The target is a phage integrase SAM-like domain-containing protein from Clostridium tyrobutyricum: MRRERIELAKIKQDKTFQKGFEEFILYCRAKNLRETTIKHYKTIMRHVVYKFFKPSTKIRIITPKTIEQFILFLKTNTKENQTSINTAVITLRAILYYFMKLDYMENFKIHSLKVDKKVIETYTDAELQLLLKKPNIKNCTFLE

The starting design is a 78-residue minibinder: SELSEAEKAVYREFFEELAASNPDLRDLAREYLALLENGMDPEDALDMVVETALFGGDDFEEELEELERRLEEVRRSQ

The predicted pose of the binder on its target:
Amino acid sequence: MRRERIELAKIKQDKTFQKGFEEFILYCRAKNLRETTIKHYKTIMRHVVYKFFKPSTKIRIITPKTIEQFILFLKTNTKENQTSINTAVITLRAILYYFMKLDYMENFKIHSLKVDKKVIETYTDAELQLLLKKPNIKNCTFLE
Amino acid sequence: SELSEAEKAVYREFFEELAASNPDLRDLAREYLALLENGMDPEDALDMVVETALFGGDDFEEELEELERRLEEVRRSQ
Repeated sequence: MRRERIELAKIKQDKTFQKGFEEFILYCRAKNLRETTIKHYKTIMRHVVYKFFKPSTKIRIITPKTIEQFILFLKTNTKENQTSINTAVITLRAILYYFMKLDYMENFKIHSLKVDKKVIETYTDAELQLLLKKPNIKNCTFLE
Repeated sequence: SELSEAEKAVYREFFEELAASNPDLRDLAREYLALLENGMDPEDALDMVVETALFGGDDFEEELEELERRLEEVRRSQ
């Protein structure tokens, strides 16, 4: 029985979030991403993402449920608005996709959050009935 | 090197058109527009969105070429 293969696999996949993020930043620099973009990644990580993920978190334990818990945490335990939460998810998704490509964690799709207009819930039942009765472009567009 | 207001408009209008006309890139275009809504510089927002598209396997190269052509036109007329 070869316990050595199991130990080597654990070592290869035992990367911490902080170490993985440092690798992601080096990768971004090697691709000539703008330093202001890299600064955005670092700022969002420091001020939003690390509120939930410890830098010592092992990358291998991150699952789709972890992402759901992160989003819920930002909504319930912080004062981040919806656009800031969306920006944090975009940032996290780029970093986690990098980790998935390197086989540090389980592969899965991280979907975009819908960025709704501010007052989508302002449609009343009466307004919905009006929209359904009159298929008129000026009453039903995404640009309004 | 600050972008002109005309150049900023090219970025915004391009991704608005993309969201309306291309179902395969619609979510990516909406994310770009969300980054602008959050106050991000258009070029930084492009970097972040392109990075996600590359890992997701999206073919974005023709769209980037068209964006650059529109930017060049505006720059020549300034």

The site is largely helical. The binder's second helix lies against target Thr87, Ile90 and Arg93, while its third runs from target Arg34 and Thr37 toward Tyr27, Tyr97 and Tyr98. Every structure and binding outcome here is a computational prediction, not an experimental measurement. Each step makes substitutions in the binder and is compared with the parent sequence, the best design up to that point.

The first step combines Glu31→Leu, Leu35→Asn and Asn38→Gly in the second helix, and ranks far lower. In the parent sequence, Glu31 pairs with target Arg93, Leu35 rests on target Thr87 and Ile90, and Asn38 hydrogen-bonds to that threonine. The variant cannot be placed reliably, perhaps because charge, nonpolar surface and a hydrogen-bonding group are removed together.

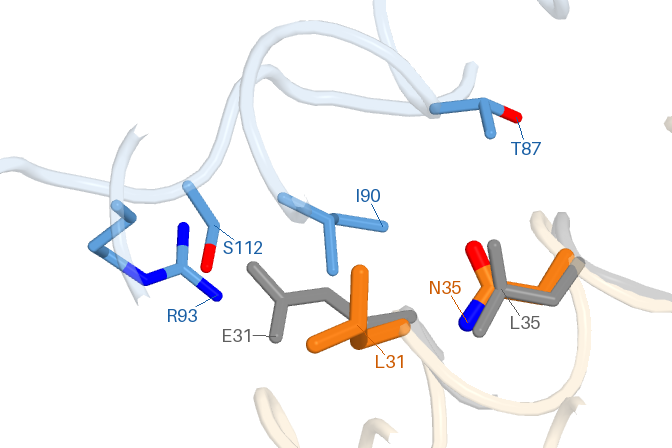
Glu31→Leu and Leu35→Asn overlaid on the earlier pose near Thr87, Ile90 and Arg93, with old side chains gray, new ones orange and target residues blue. Each close-up shows one of several predicted models, with close polar atoms joined by dashes; some don't hold up in repeat predictions, and the text doesn't count them.

Glu31→Arg with Ala34→Val is predicted to impair binding severely, and no dependable pose emerges. Ala34 had touched target Val115, and Glu31 had engaged target Arg93 and Ser112. Replacing a salt bridge with two facing positive charges is a plausible cause.

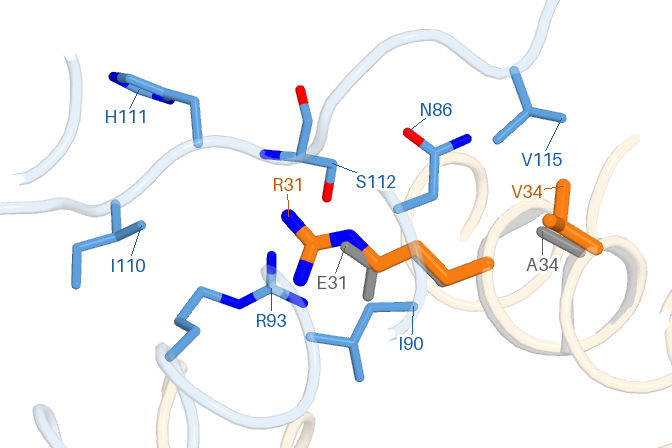
Glu31→Arg and Ala34→Val overlaid on the earlier pose near target Arg93, Ser112 and Val115.

With Leu35→Pro and Asp44→Glu, the design is much less likely to bind, by the model, and its placement is uncertain. Proline tends to break helices, while a longer acid may fit poorly where Asp44, in the third helix, bonds to target Arg34, Thr36, Thr37 and His40.

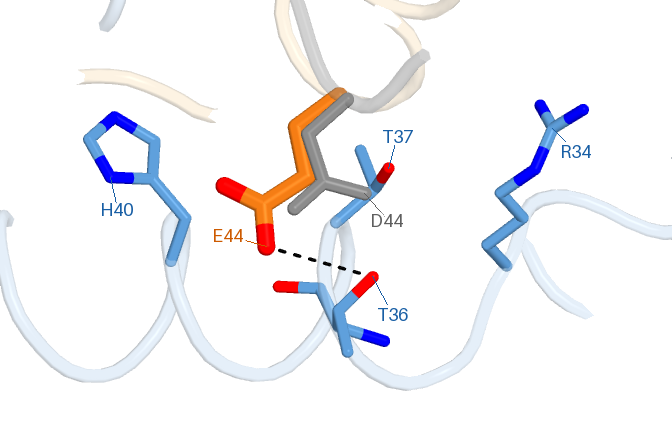
Asp44→Glu beside target Arg34, Thr36, Thr37 and His40.

Asp47→Glu and Glu51→Trp, both in the third helix, rank higher and are carried forward. Glu47 preserves the hydrogen bonds to target Thr37 and the Arg34 backbone. Trp51 trades a salt bridge with target Lys31 for packing against that residue and target Phe24, Tyr27, Cys28, Leu33 and Tyr41. This largely nonpolar patch may suit a ring better than an acid.

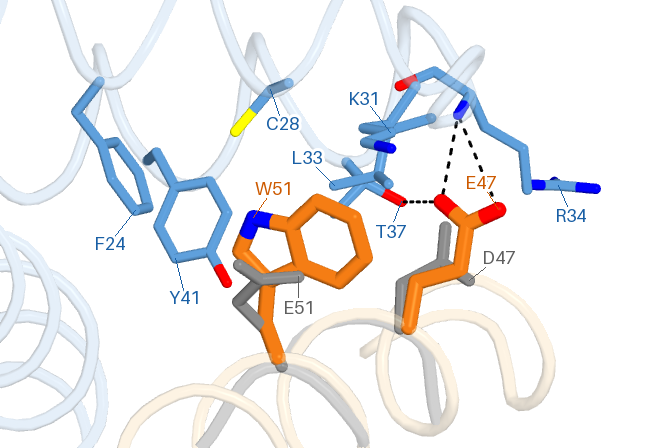
Glu51→Trp and Asp47→Glu among target Phe24, Lys31, Leu33, Arg34 and Tyr41.

Asp27→His with Leu35→Ile, in the second helix, is expected to hurt greatly. His27 loses the aspartate's contact with target Ser112, and Ile35 retains target Ile90 but no longer reaches Thr87. Branching close to the backbone may make isoleucine a poor stand-in for leucine here.

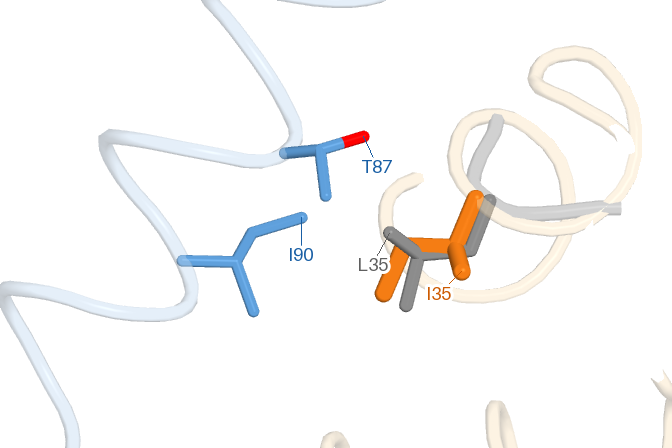
Leu35→Ile near target Thr87 and Ile90, with the old binder overlaid on the new pose.

The next step, Asp27→Glu with Glu47→His, ranks far lower. The pose shifts, and Glu27 gains bonds to target Arg93, His111 and Ser112. His47, however, lacks the hydrogen bonds to target Thr37 and the Arg34 backbone, and binder Asp44 loses its bond to target His40. These losses may outweigh the gains.

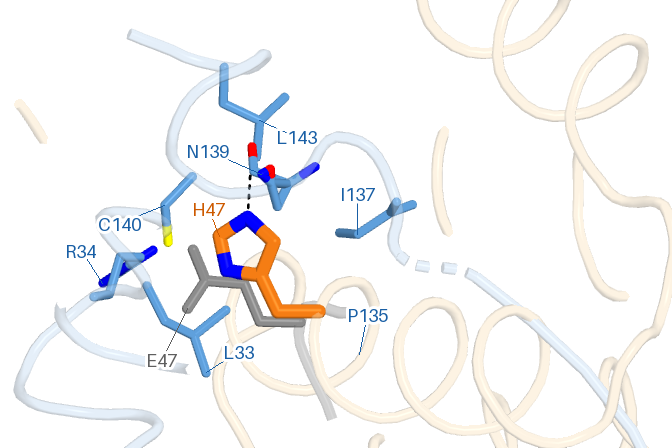
Glu47→His beside target Leu33 and Arg34.

A large drop in predicted binding follows Glu47→Ala and Leu54→Val. Position 54 only grazes target Lys101 with either side chain. Ala47 still touches target Thr37 in a shifted pose but makes neither of the glutamate's hydrogen bonds, so it is the likelier cause.

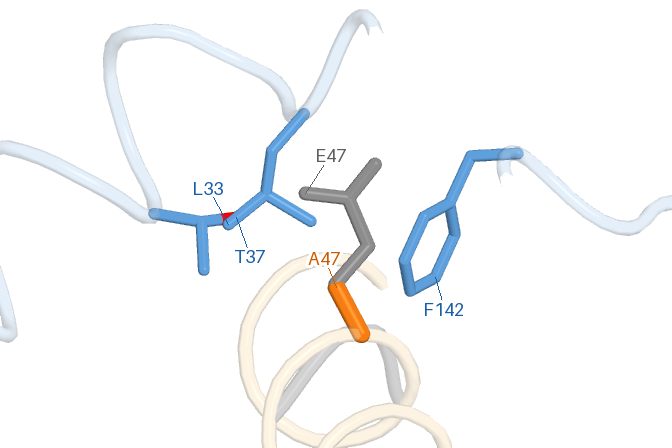
Glu47→Ala near target Leu33 and Thr37, with the old binder overlaid on the new pose.

Asp27→Glu, Ala34→Val and Met48→Ile together are predicted to improve binding, and all three enter the parent sequence. Glu27 hydrogen-bonds to target His111. Val34 meets target Ile90, where alanine only brushed Asn86, and Ile48 adds target Thr91 to the methionine's contact with Tyr41. Closer nonpolar packing may help, though the pose also shifts and no single substitution can take the credit.

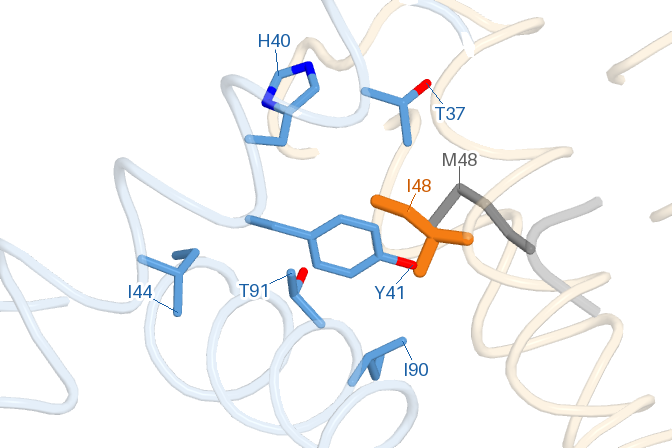
Met48→Ile among target His40, Tyr41, Ile90 and Thr91.

Leu35→Val, Glu47→Lys and Phe55→Ile leave the design far less likely to bind, by the model. As the pose moves, Val35 scarcely reaches target Ile90, and Lys47 abandons target Arg34 and Thr37 for the backbone of Lys31 and Asn32. Ile55 loses the phenyl ring's contacts with target Tyr27 and Tyr98. Any of these could contribute.

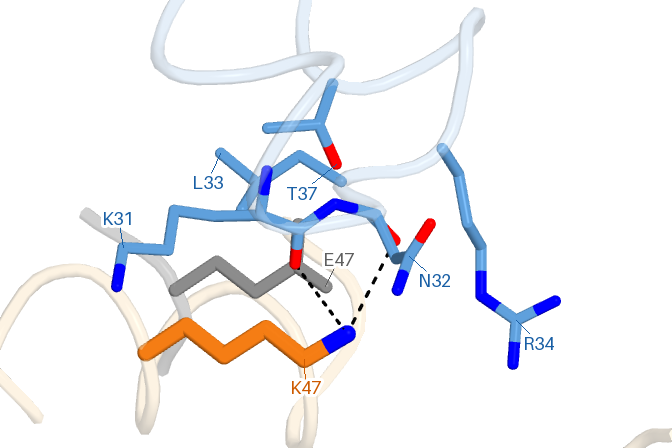
Glu47→Lys beside target Lys31, Asn32, Arg34 and Thr37.

Glu31→Leu, Glu43→Asp and Thr52→Ile rank far lower. Neither Leu31 nor Asp43 retains its salt bridge, to target Arg93 and Arg34 respectively, and Ile52 lies on target Tyr41 and Ile90 instead of Tyr97. The binder adopts a different pose, suggesting that the charge pairs help to position it.

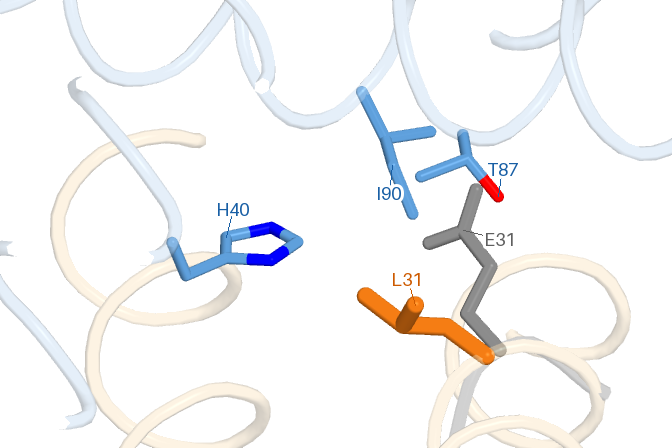
Glu31→Leu near target His40, Thr87 and Ile90, with the old binder overlaid on the new pose.

Glu31→Asp with Trp51→Asn is expected to help, and this variant becomes the parent sequence. The shorter acid keeps the bonds to target Arg93 and Ser112, and in the shifted pose binder Glu27 also engages Ser112. Asn51 exchanges the tryptophan's broad packing for a hydrogen bond to target Tyr41. A large ring is therefore apparently unnecessary, and its earlier value may have lain partly in displacing an acid.

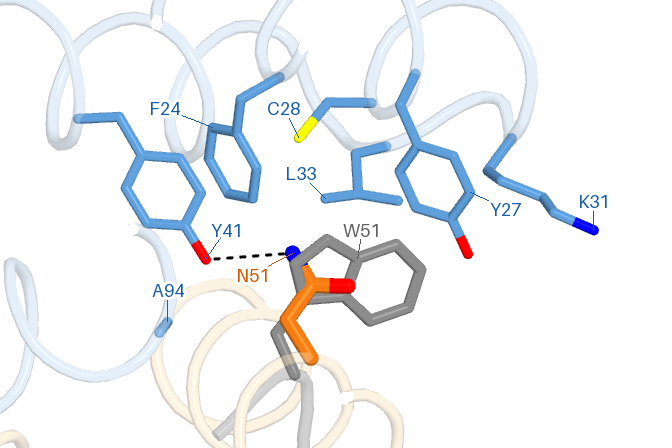
Trp51→Asn among target Phe24, Tyr27, Lys31, Leu33 and Tyr41.

Glu27→Asp and Leu35→Trp are predicted to impair binding sharply. Asp27 holds on to target His111 and Ser112 but loses Arg93. Trp35 extends its contacts to target His40 and Ile44, while binder Asn38 loses its hydrogen bond to target Thr87. The bulky ring may gain surface at its neighbors' expense.

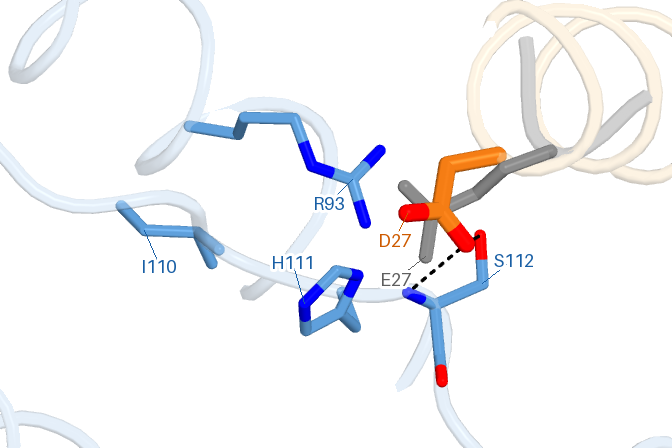
Glu27→Asp beside target Arg93, His111 and Ser112.

Asn38→Tyr with Asp41→Thr leaves the ranking about the same, and neither is kept. Tyr38 gives up the hydrogen bond to target Thr87 but adds packing on target His40 and Ser84. Thr41, in the loop between the helices, loses the salt bridge to target Arg34. The changes may offset each other, or both may matter little.

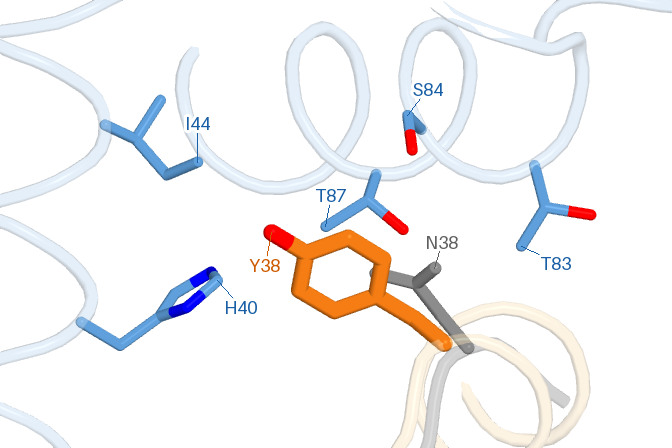
Asn38→Tyr among target His40, Thr83, Ser84 and Thr87.

After Asp31→Glu and Asn51→Asp, the design ranks far lower. Glu31 retains its bonds, although binder Glu27 loses contact with target Ser112. Asp51 keeps the bond to target Tyr41 and adds a salt bridge to target Lys31. The contacts alone do not explain so large a fall, but placing a charge against a mostly nonpolar patch may be costly.

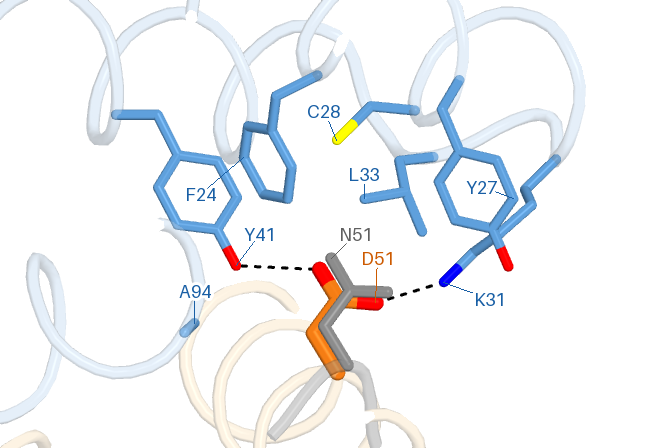
Asn51→Asp among target Phe24, Lys31, Leu33 and Tyr41.

Glu27→Gly with Thr52→Val makes little predicted difference, so the parent sequence stands. Gly27 forfeits the contacts with target Arg93, His111 and Ser112, while Val52 adds target Ala94 to the threonine's packing on Arg93 and Tyr97. Either the valine compensates, or the bonds at position 27 are worth less than they appear.

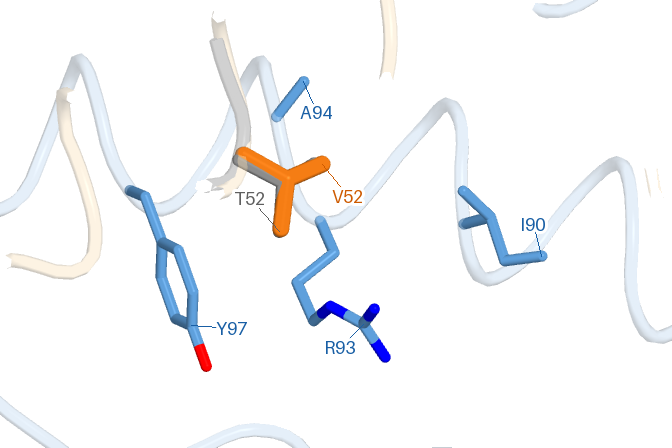
Thr52→Val near target Arg93, Ala94 and Tyr97, with the old binder overlaid on the new pose.

Changing the lengths of three acids, through Glu27→Asp, Asp31→Glu and Asp44→Glu, is expected to hurt. In a shifted pose, positions 27 and 31 both lose target Arg93, Glu44 merely touches target Thr36, and binder Leu35 leaves target Thr87 and Ile90. Net charge is unchanged, which suggests that reach matters too.

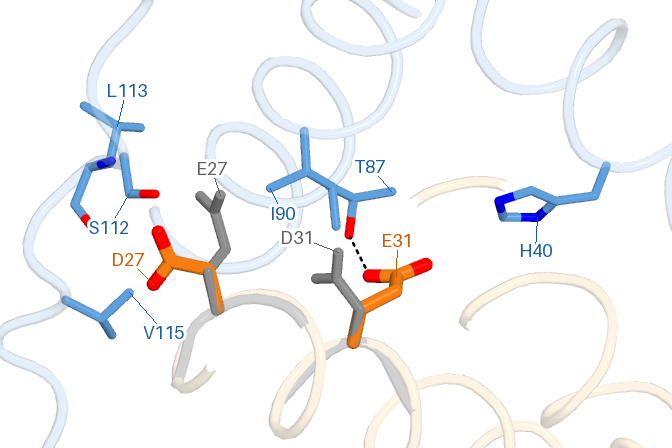
Glu27→Asp and Asp31→Glu near target Thr87, Ile90 and Ser112, with the old binder overlaid on the new pose.

Asp31→Glu with Glu47→Asp restores two starting residues and ranks lower. Both keep their polar bonds, although Asp47 no longer packs against target Arg34. The contacts change too little to establish a cause.

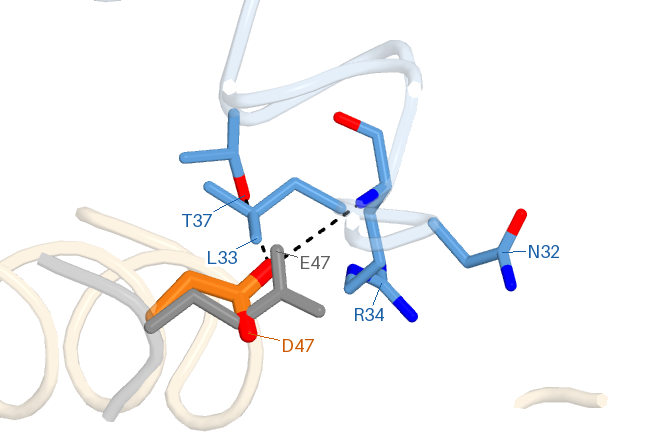
Glu47→Asp beside target Leu33, Arg34 and Thr37.

The best design overall carries Asp27→Glu, Glu31→Asp, Ala34→Val, Asp47→Glu, Met48→Ile and Glu51→Asn. It ranks far higher than the starting design, and its interface is predicted with confidence.

Its sequence is: SELSEAEKAVYREFFEELAASNPDLRELARDYLVLLENGMDPEDALEIVVNTALFGGDDFEEELEELERRLEEVRRSQ

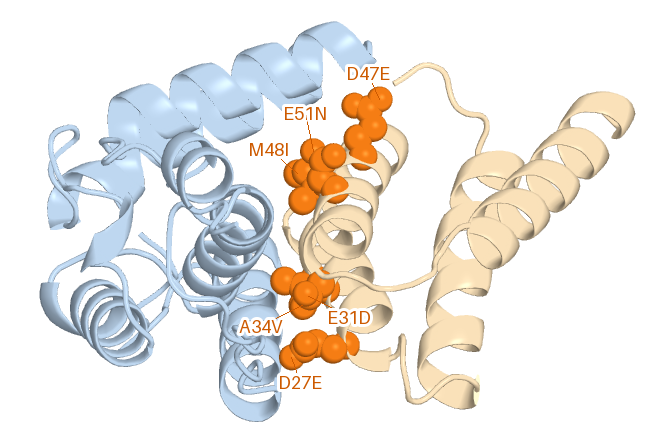
The final complex, with the target pale blue, the binder pale orange and side chains that differ from the start as orange spheres.

Because substitutions were always tested in groups, the preferences at single positions are inferences. The predictions favor acids of suitable length facing the target's two interface arginines. Binder Asp31 pairs with target Arg93, while binder Asp44 and Glu47, supported by Glu43, engage the target's Arg34 and Thr37 region. Between these polar anchors, binder Leu35 and Val34 cover target Ile90, and Ile48 rests on target His40 and Tyr41. Farther along, the model favors a neutral residue at binder position 51, such as asparagine bonded to target Tyr41, and retaining Phe55 against the target's tyrosines. Binder positions 27, 38, 41 and 52 appear more tolerant.

The predictions argue against removing or reversing the charge at binder positions 31 and 47, lengthening Asp44, placing an acid at 51, or replacing Leu35 with a polar, helix-breaking, β-branched or much larger residue.